Side-chain replacements in a nanobody designed against a DUF4314 domain-containing protein

A loop aspartate, set just ahead of a proline, stood out in the leucine-rich site examined here on a DUF4314 domain-containing protein from Eubacteriales. The binder was a nanobody (VHH) of 116 residues. Nothing was measured experimentally: all structures and binding effects were computational predictions.

Target sequence: MNANQWNYRVQYARDHYPPGTRVRLLNMPDDPQPIPPGTTGTVLAVDDAGQLLMNWDNGRALSLLPGTDSFEVISRPKAKDVQRHKGEAR

Starting nanobody sequence: QLQLVESGGGLVQAGGSMRLSCAASGTISGYLMGWHRQAPGKQRELVAKIFGDITTYDDSVKGRFTISRDNTKNTVYLQMNSLKVEDTAVYYCAAPTMTRGGPDYWGQGTQVTVSS

Backbone model:
Amino acid sequence: MNANQWNYRVQYARDHYPPGTRVRLLNMPDDPQPIPPGTTGTVLAVDDAGQLLMNWDNGRALSLLPGTDSFEVISRPKAKDVQRHKGEAR
Amino acid sequence: QLQLVESGGGLVQAGGSMRLSCAASGTISGYLMGWHRQAPGKQRELVAKIFGDITTYDDSVKGRFTISRDNTKNTVYLQMNSLKVEDTAVYYCAAPTMTRGGPDYWGQGTQVTVSS
Repeated sequence: MNANQWNYRVQYARDHYPPGTRVRLLNMPDDPQPIPPGTTGTVLAVDDAGQLLMNWDNGRALSLLPGTDSFEVISRPKAKDVQRHKGEAR
Repeated sequence: QLQLVESGGGLVQAGGSMRLSCAASGTISGYLMGWHRQAPGKQRELVAKIFGDITTYDDSVKGRFTISRDNTKNTVYLQMNSLKVEDTAVYYCAAPTMTRGGPDYWGQGTQVTVSS
């Protein structure tokens, strides 16, 4: 992945999944002890690699990888999201 | 490898206060640190978590317990006020993994006993 693609992914994640975003996990491949599908959690931060640092409701803290894991957004910190990037999280 | 050691547990009367400490062998600033407890015959349950300045509490302890941290001492605290008999448990400090394939870290536990 070149530097422009990397920066776009990180900025996309920061724009769409700010701290306080609530998510539900759908699928987490490639982990020996994945977060169970259906588990909900809150985004703590987006790191410099575009990973979502998580406060999962079940007590886990495993990071969420937007390019790899499947998840849905339940809610965001504000009542409405900015429409520059709609549809890409699905 | 992070080692976690709890201290500060003991016997206290209902309505009293107690402060638990969790000393870590390394930097804690990158972890979602937490306190859990396990009462006899019950499953271990989350009490409180802290990441940066963000704190989360179980509803049963809100307003009574305060989690805090001191990154210069690599220590997490649990201030427990207005203690109830139902708070009796072994209290564990934890740093669950935030990375894929990484280990969870747990302390050995410290007993808190609240007498009526």

Residues were numbered sequentially along each chain, not by an antibody scheme. The target site comprised strand residues, including Leu44, Leu53 and Asn55, and loop residues, including Met28, Asp31, Ala61 to Ser63, Leu65 and Asp69. The nanobody's CDR1 and CDR2 lay mainly against the strands, and its CDR3 mainly against the loops. Each mutant was built on the running best, initially the starting nanobody, and compared with it.

Per the model, p.Leu32Ile in CDR1 probably lowered affinity for the target. Binder Leu32 had rested against target Leu44, Asn55 and Ala61, whereas the mutant could not be placed on the target with confidence. Isoleucine has the same mass as leucine but branches closer to the backbone, so shape may have mattered here beyond hydrophobicity. Leu32 was retained.

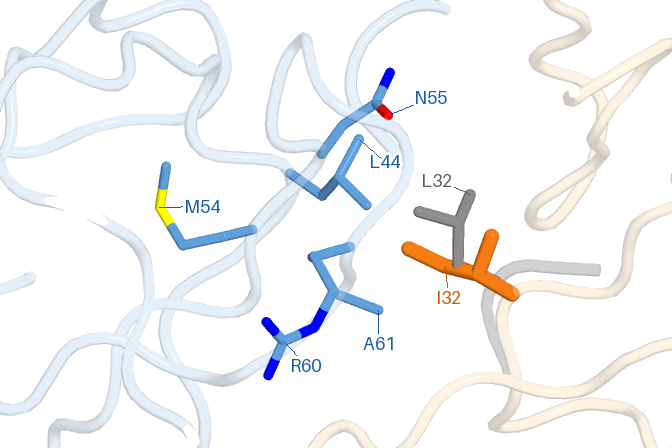
The p.Leu32Ile replacement, with the old side chain in gray, the new one in orange, and target Leu44, Met54, Asn55, Arg60 and Ala61 in blue. Here and below, any dashes link polar atoms that lie close in one sampled model; the text counts only contacts that most of the models share.

As far as predicted binding went, p.Thr97Phe in CDR3 was highly detrimental. Binder Thr97 had shared a main-chain hydrogen bond with target Leu62, and with phenylalanine no reliable complex emerged. Such a bond needs no particular side chain, but a bulky ring might have disturbed the loop conformation that presented it. The replacement was discarded.

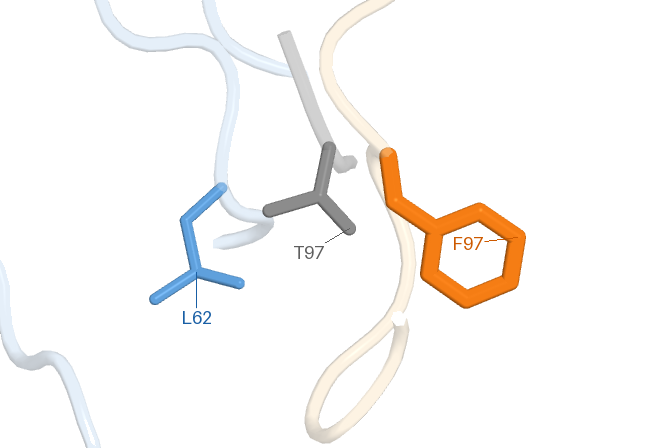
The p.Thr97Phe replacement beside target Leu62.

The main finding for p.Thr97Trp with p.Arg100Phe, both in CDR3, was that the pair greatly weakened the modelled interaction. Binder Arg100 had lain against target Met28, Asp31, Leu62 and Leu65, hydrogen-bonded to the Ser63 backbone and formed a salt bridge with Asp69. The mutant, whose placement was uncertain, lacked that positive charge and also carried a large ring on the residue that had paired with target Leu62. The effects could not be separated, and neither replacement was kept.

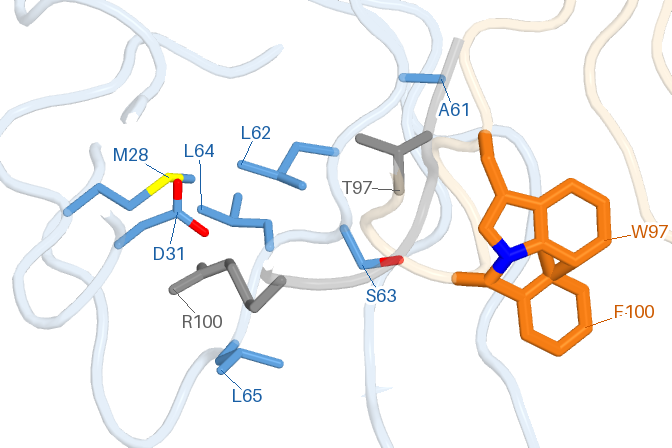
The p.Thr97Trp and p.Arg100Phe mutant laid onto the earlier design's pose, with target Met28, Asp31 and Ala61 to Leu65.

When the binder underwent p.Gly101Pro in CDR3, its complex was expected to form much less readily. The backbone of binder Gly101 had hydrogen-bonded to target Asp31, while the mutant gave no dependable binding geometry. Proline lacks an amide hydrogen and excludes many backbone angles open to glycine, and either property could have disrupted this part of the loop. Gly101 stayed.

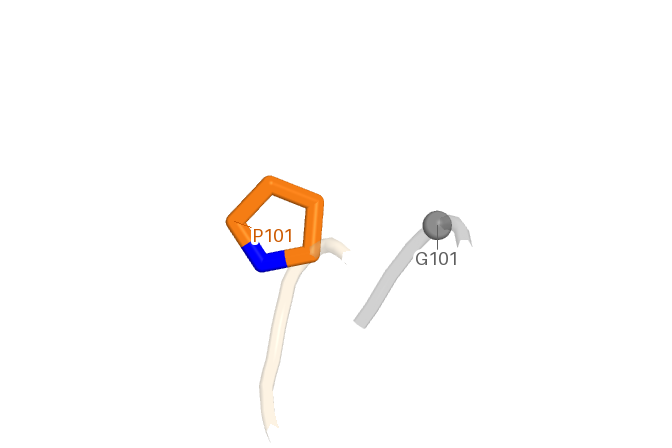
The p.Gly101Pro replacement, with no target residue near enough to be drawn.

According to the model, p.Gly52Arg with p.Thr56Ile, both in CDR2, probably boosted affinity. Binder Gly52 had made no consistent contact, and the new arginine only grazed target Ala45. At binder position 56, a hydrogen bond to target Asn55 gave way to packing against the same residue. A surface hydrogen bond competes with water, so nonpolar contact may have been a fair exchange, although neither replacement was tested alone. Both entered the running best.

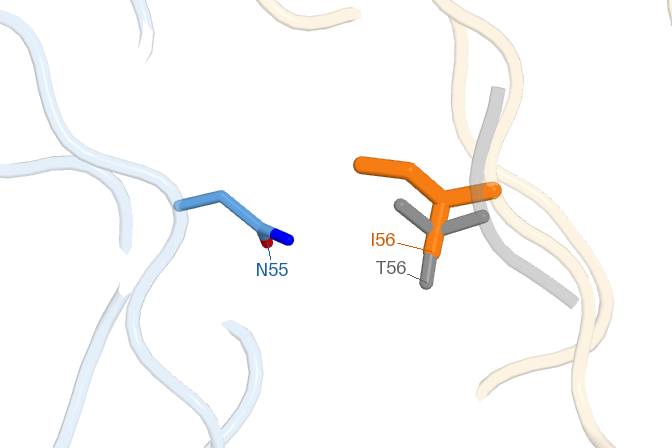
The p.Thr56Ile replacement beside target Asn55.

For computed binding to the target, p.Pro96Leu in CDR3 was highly beneficial. Binder Pro96 had sat against target Ala61, whereas leucine only brushed target Gly59 and Ala61, and binder Arg100 lost its packing against target Leu62. These contacts did not explain the gain. One possibility was that removing the proline ring let the CDR3 backbone settle more comfortably. Leu96 was carried forward.

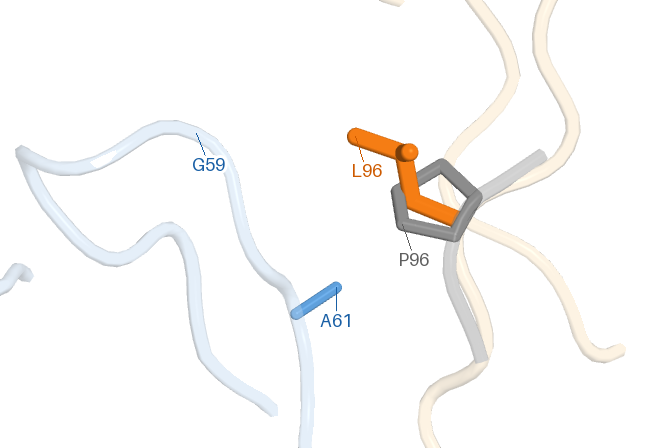
The p.Pro96Leu replacement with target Gly59 and Ala61.

The point to note about p.Thr97Ile with p.Thr99Phe, both in CDR3, was that they markedly weakened the predicted interaction. Binder Ile97 kept the main-chain bond to target Leu62. Binder Phe99 made glancing contact with target Leu62, as threonine had, and also with Ser63, while binder Arg100 regained its packing against target Leu62. The contacts thus offered no clear cause. Exchanging small polar side chains for hydrophobic ones may have been costly at either position, and both threonines were retained.

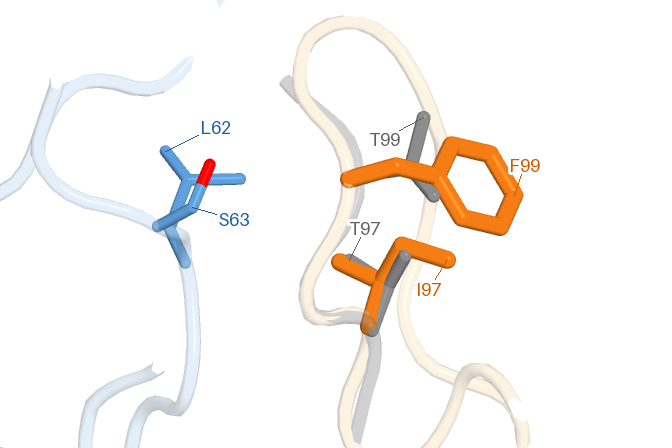
The p.Thr97Ile and p.Thr99Phe replacements with target Leu62 and Ser63.

With p.Arg100Asn in CDR3, the complex was predicted to form less readily. In the running best, Arg100 formed salt bridges with target Asp31 and Asp69, lay against Met28 and Leu65, and hydrogen-bonded to the Ser63 backbone. Asparagine engaged only target Asp31, through packing and a hydrogen bond. The short, neutral amide apparently could not span the acidic site, and Arg100 was kept.

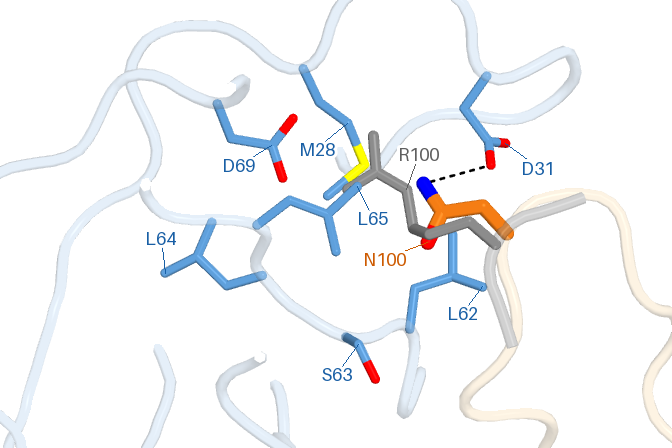
The p.Arg100Asn replacement among target Met28, Asp31, Leu62 to Leu65 and Asp69.

Per the model, p.Thr97Tyr in CDR3 probably lowered affinity by a wide margin. Where binder Thr97 had paired with the backbone of target Leu62, the mutant yielded no trustworthy arrangement to inspect. Tyrosine fared as phenylalanine had, suggesting that a hydroxyl at the far end of a ring was no substitute for compact threonine. The running best was unchanged.

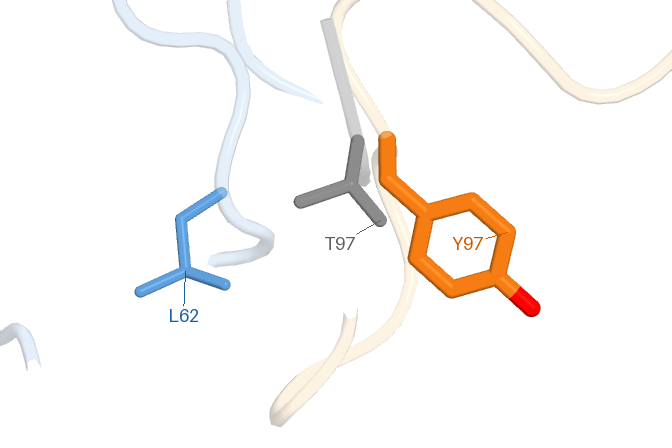
The p.Thr97Tyr replacement beside target Leu62.

In terms of predicted binding, p.Arg100Ile in CDR3 was strongly detrimental. Isoleucine made contact with target Asp31 and Leu65, but the arginine's salt bridges, its bond to the target Ser63 backbone and its contact with target Met28 were gone. A nonpolar group beside a carboxylate can displace water without supplying a polar partner, which may have added to the cost. The mutant was set aside.

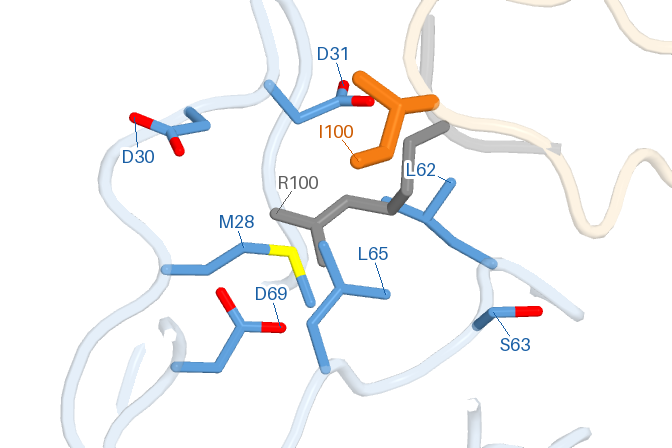
The p.Arg100Ile replacement among target Met28, Asp30, Asp31, Leu62, Ser63, Leu65 and Asp69.

The central result for p.Thr97Leu in CDR3 was that it greatly weakened the computed interaction. The mutant's position on the target was unresolved, so the main-chain bond from binder residue 97 to target Leu62 could not be assessed. Because leucine is aliphatic, the intolerance here seemed to extend beyond rings, perhaps reflecting added bulk or the loss of a hydroxyl close to the backbone. Thr97 remained.

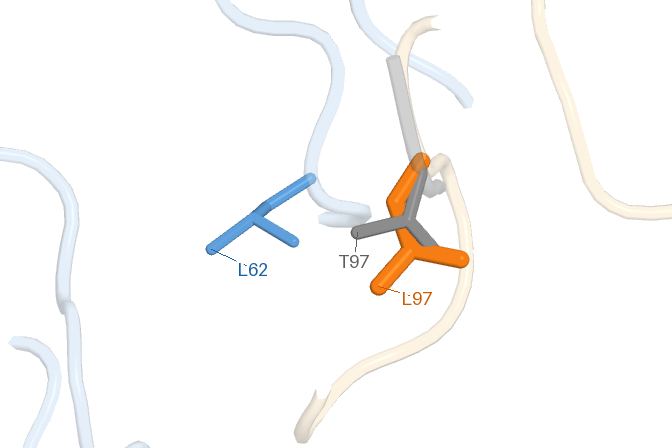
The p.Thr97Leu replacement beside target Leu62.

When the binder underwent p.Met98Phe in CDR3, its complex was expected to form more readily. Binder Met98 had rested on target Leu53 and Ala61 while its backbone hydrogen-bonded to target Ser63. Phenylalanine preserved all of this and also reached target Leu44. The broad, rigid ring plausibly covered the hydrophobic patch more fully than flexible methionine had. Phe98 joined the running best.

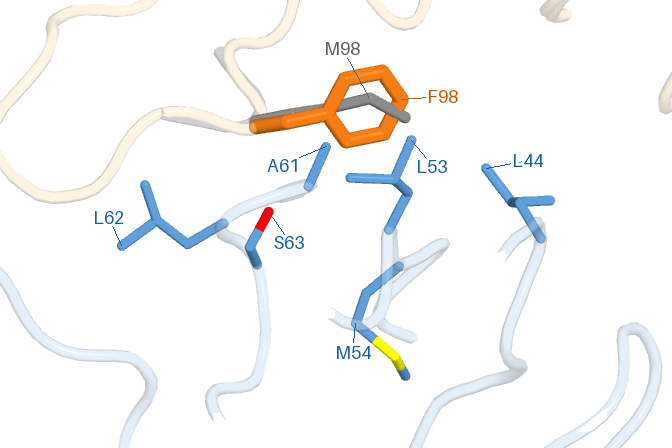
The p.Met98Phe replacement with target Leu44, Leu53, Met54 and Ala61 to Ser63.

By the model's estimate, p.Ile56Tyr in CDR2 with p.Thr97Leu in CDR3 probably reduced affinity sharply. Binder Ile56 had leaned on target Asn55 and binder Thr97 had paired with target Leu62, but no credible bound structure was obtained for the mutant. Since p.Thr97Leu alone had already caused a large predicted loss, little could be concluded about the tyrosine. Neither replacement was adopted.

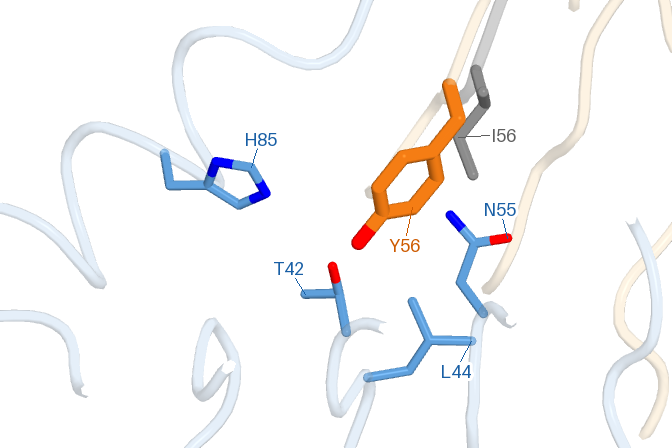
The p.Ile56Tyr replacement with target Thr42, Leu44, Asn55 and His85.

As far as modelled binding went, p.Phe51Val in CDR2 was highly detrimental. The ring of binder Phe51 had covered target Leu44 and Leu53, whereas valine scarcely reached Leu44 and no longer met Leu53. The smaller side chain presumably left part of this hydrophobic strand surface unfilled. Phe51 was retained.

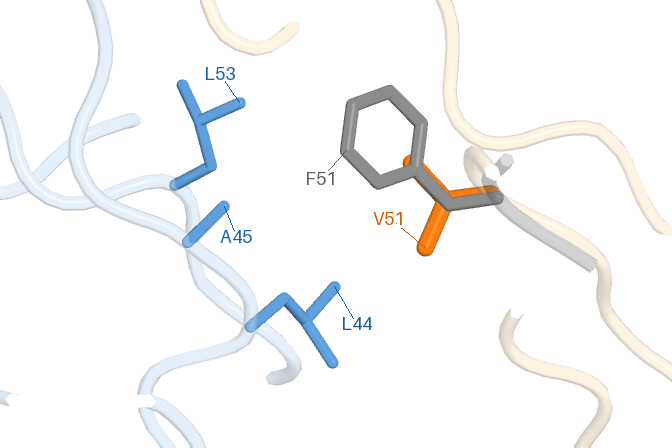
The p.Phe51Val replacement with target Leu44, Ala45 and Leu53.

The main finding for p.Arg100Leu with p.Gly101Arg, both in CDR3, was that they severely weakened the predicted interaction. Binder Arg100, which by then also hydrogen-bonded to the backbone of target Pro29, gave up its whole network for a leucine contact with target Leu62. Binder Arg101 merely skimmed target Pro32 and lacked the glycine's backbone bond to target Asp31. Elsewhere, binder Leu96 gained packing against target Ala61, but binder Leu32 lost its packing against target Asn55 and Ala61, and binder Thr97 lost its bond to target Leu62. An arginine one position along thus appeared not to compensate, and the mutant was discarded.

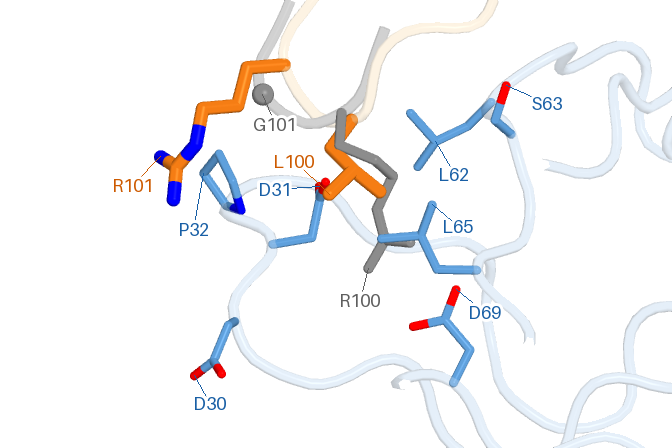
The p.Arg100Leu and p.Gly101Arg replacements with target Asp30, Asp31, Pro32, Leu62, Ser63, Leu65 and Asp69.

With p.Thr99Lys in CDR3, the complex was predicted to form about as readily as before. Threonine and lysine each made only marginal contact with target Leu62. This side chain probably faced mostly toward solvent, where extra length and charge would matter little. The running best kept Thr99.

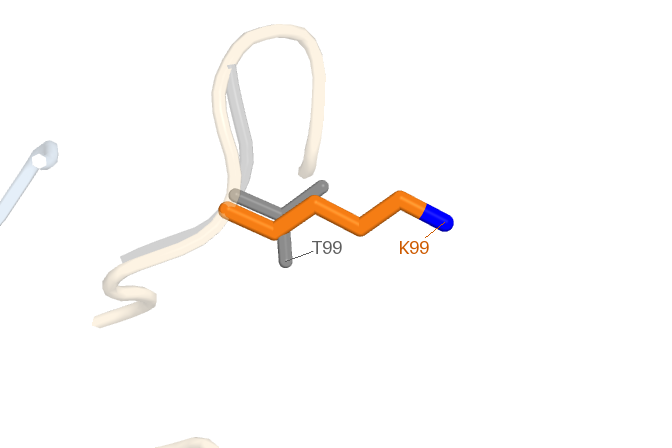
The p.Thr99Lys replacement, with no target residue close enough to be shown.

Per the model, p.Arg100Trp in CDR3 probably lowered affinity greatly. Tryptophan lay against target Asp31 alone, without the arginine's salt bridges, its bonds to the target Pro29 and Ser63 backbones, or its packing against target Met28 and Leu65. Size evidently could not stand in for a flexible chain ending in a charged hydrogen-bond donor. Arg100 stayed.

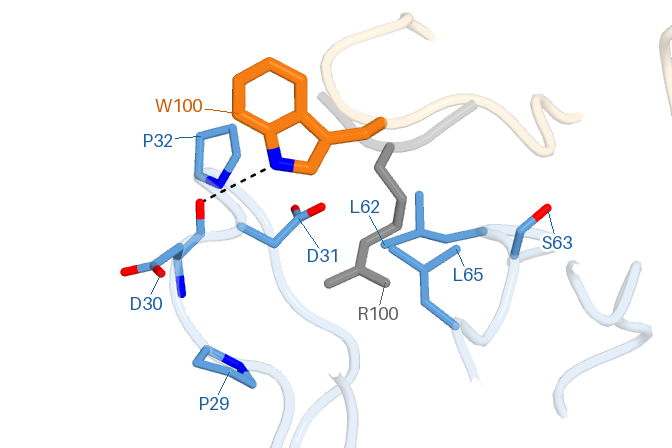
The p.Arg100Trp replacement among target Pro29 to Pro32, Leu62, Ser63 and Leu65.

For predicted binding, p.Gly30Lys in CDR1 with p.Thr99Leu in CDR3 was essentially neutral. Binder position 30 had no persistent target contact before or after, and binder Leu99 touched target Leu62 as lightly as threonine had. Both side chains seemed peripheral, although offsetting effects could not be excluded. Neither replacement was carried forward.

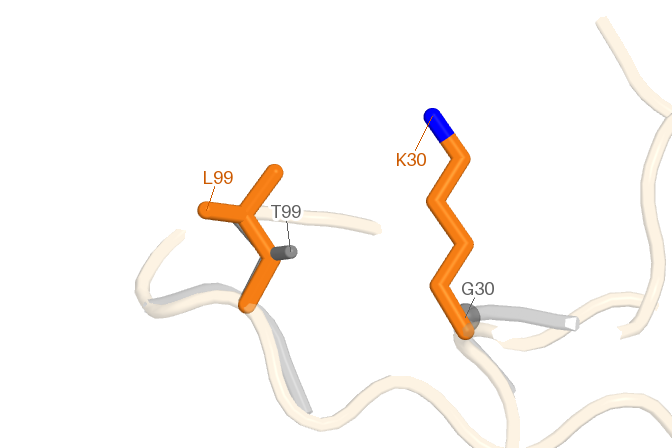
The p.Gly30Lys and p.Thr99Leu replacements, with no target residue near enough to be drawn.

The best design overall carried p.Gly52Arg, p.Thr56Ile, p.Pro96Leu and p.Met98Phe. It was predicted to bind far better than the starting nanobody, and its interface was modelled with confidence.

Final nanobody sequence: QLQLVESGGGLVQAGGSMRLSCAASGTISGYLMGWHRQAPGKQRELVAKIFRDITIYDDSVKGRFTISRDNTKNTVYLQMNSLKVEDTAVYYCAALTFTRGGPDYWGQGTQVTVSS

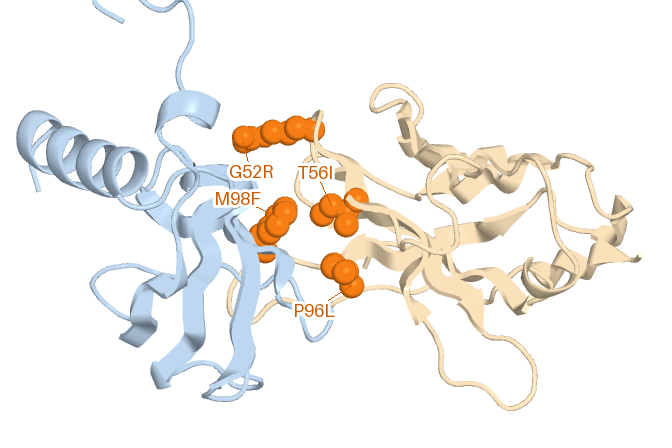
The whole final complex, with the target in pale blue, the binder in pale orange and the side chains that differ from the start as orange spheres.

Taken together, the predictions favored a binder that covered target Leu44, Leu53 and Ala61 with ample, well-shaped hydrophobic side chains. On the binder, phenylalanine was preferred to valine at position 51 and to methionine at 98, and leucine to isoleucine at 32. Binder Ile54 against target Leu44, and binder Lys49 hydrogen-bonded to target Asn55, completed this face but were never varied. Leucine was much preferred to proline at binder position 96, for reasons the contacts did not reveal, while binder Arg52 and Ile56 were supported only as a pair.

Along the target's loops, the predictions favored main-chain pairing of binder residues 97 and 98 with target Leu62 and Ser63, an arginine at binder position 100 bridging target Asp31 and Asp69, and a glycine at 101 whose backbone met target Asp31. They argued against larger or more hydrophobic residues in place of binder Thr97, uncharged residues at 100, proline at 101 and a small side chain at 51. Binder positions 30 and 99 appeared to accept some variation, with no predicted gain.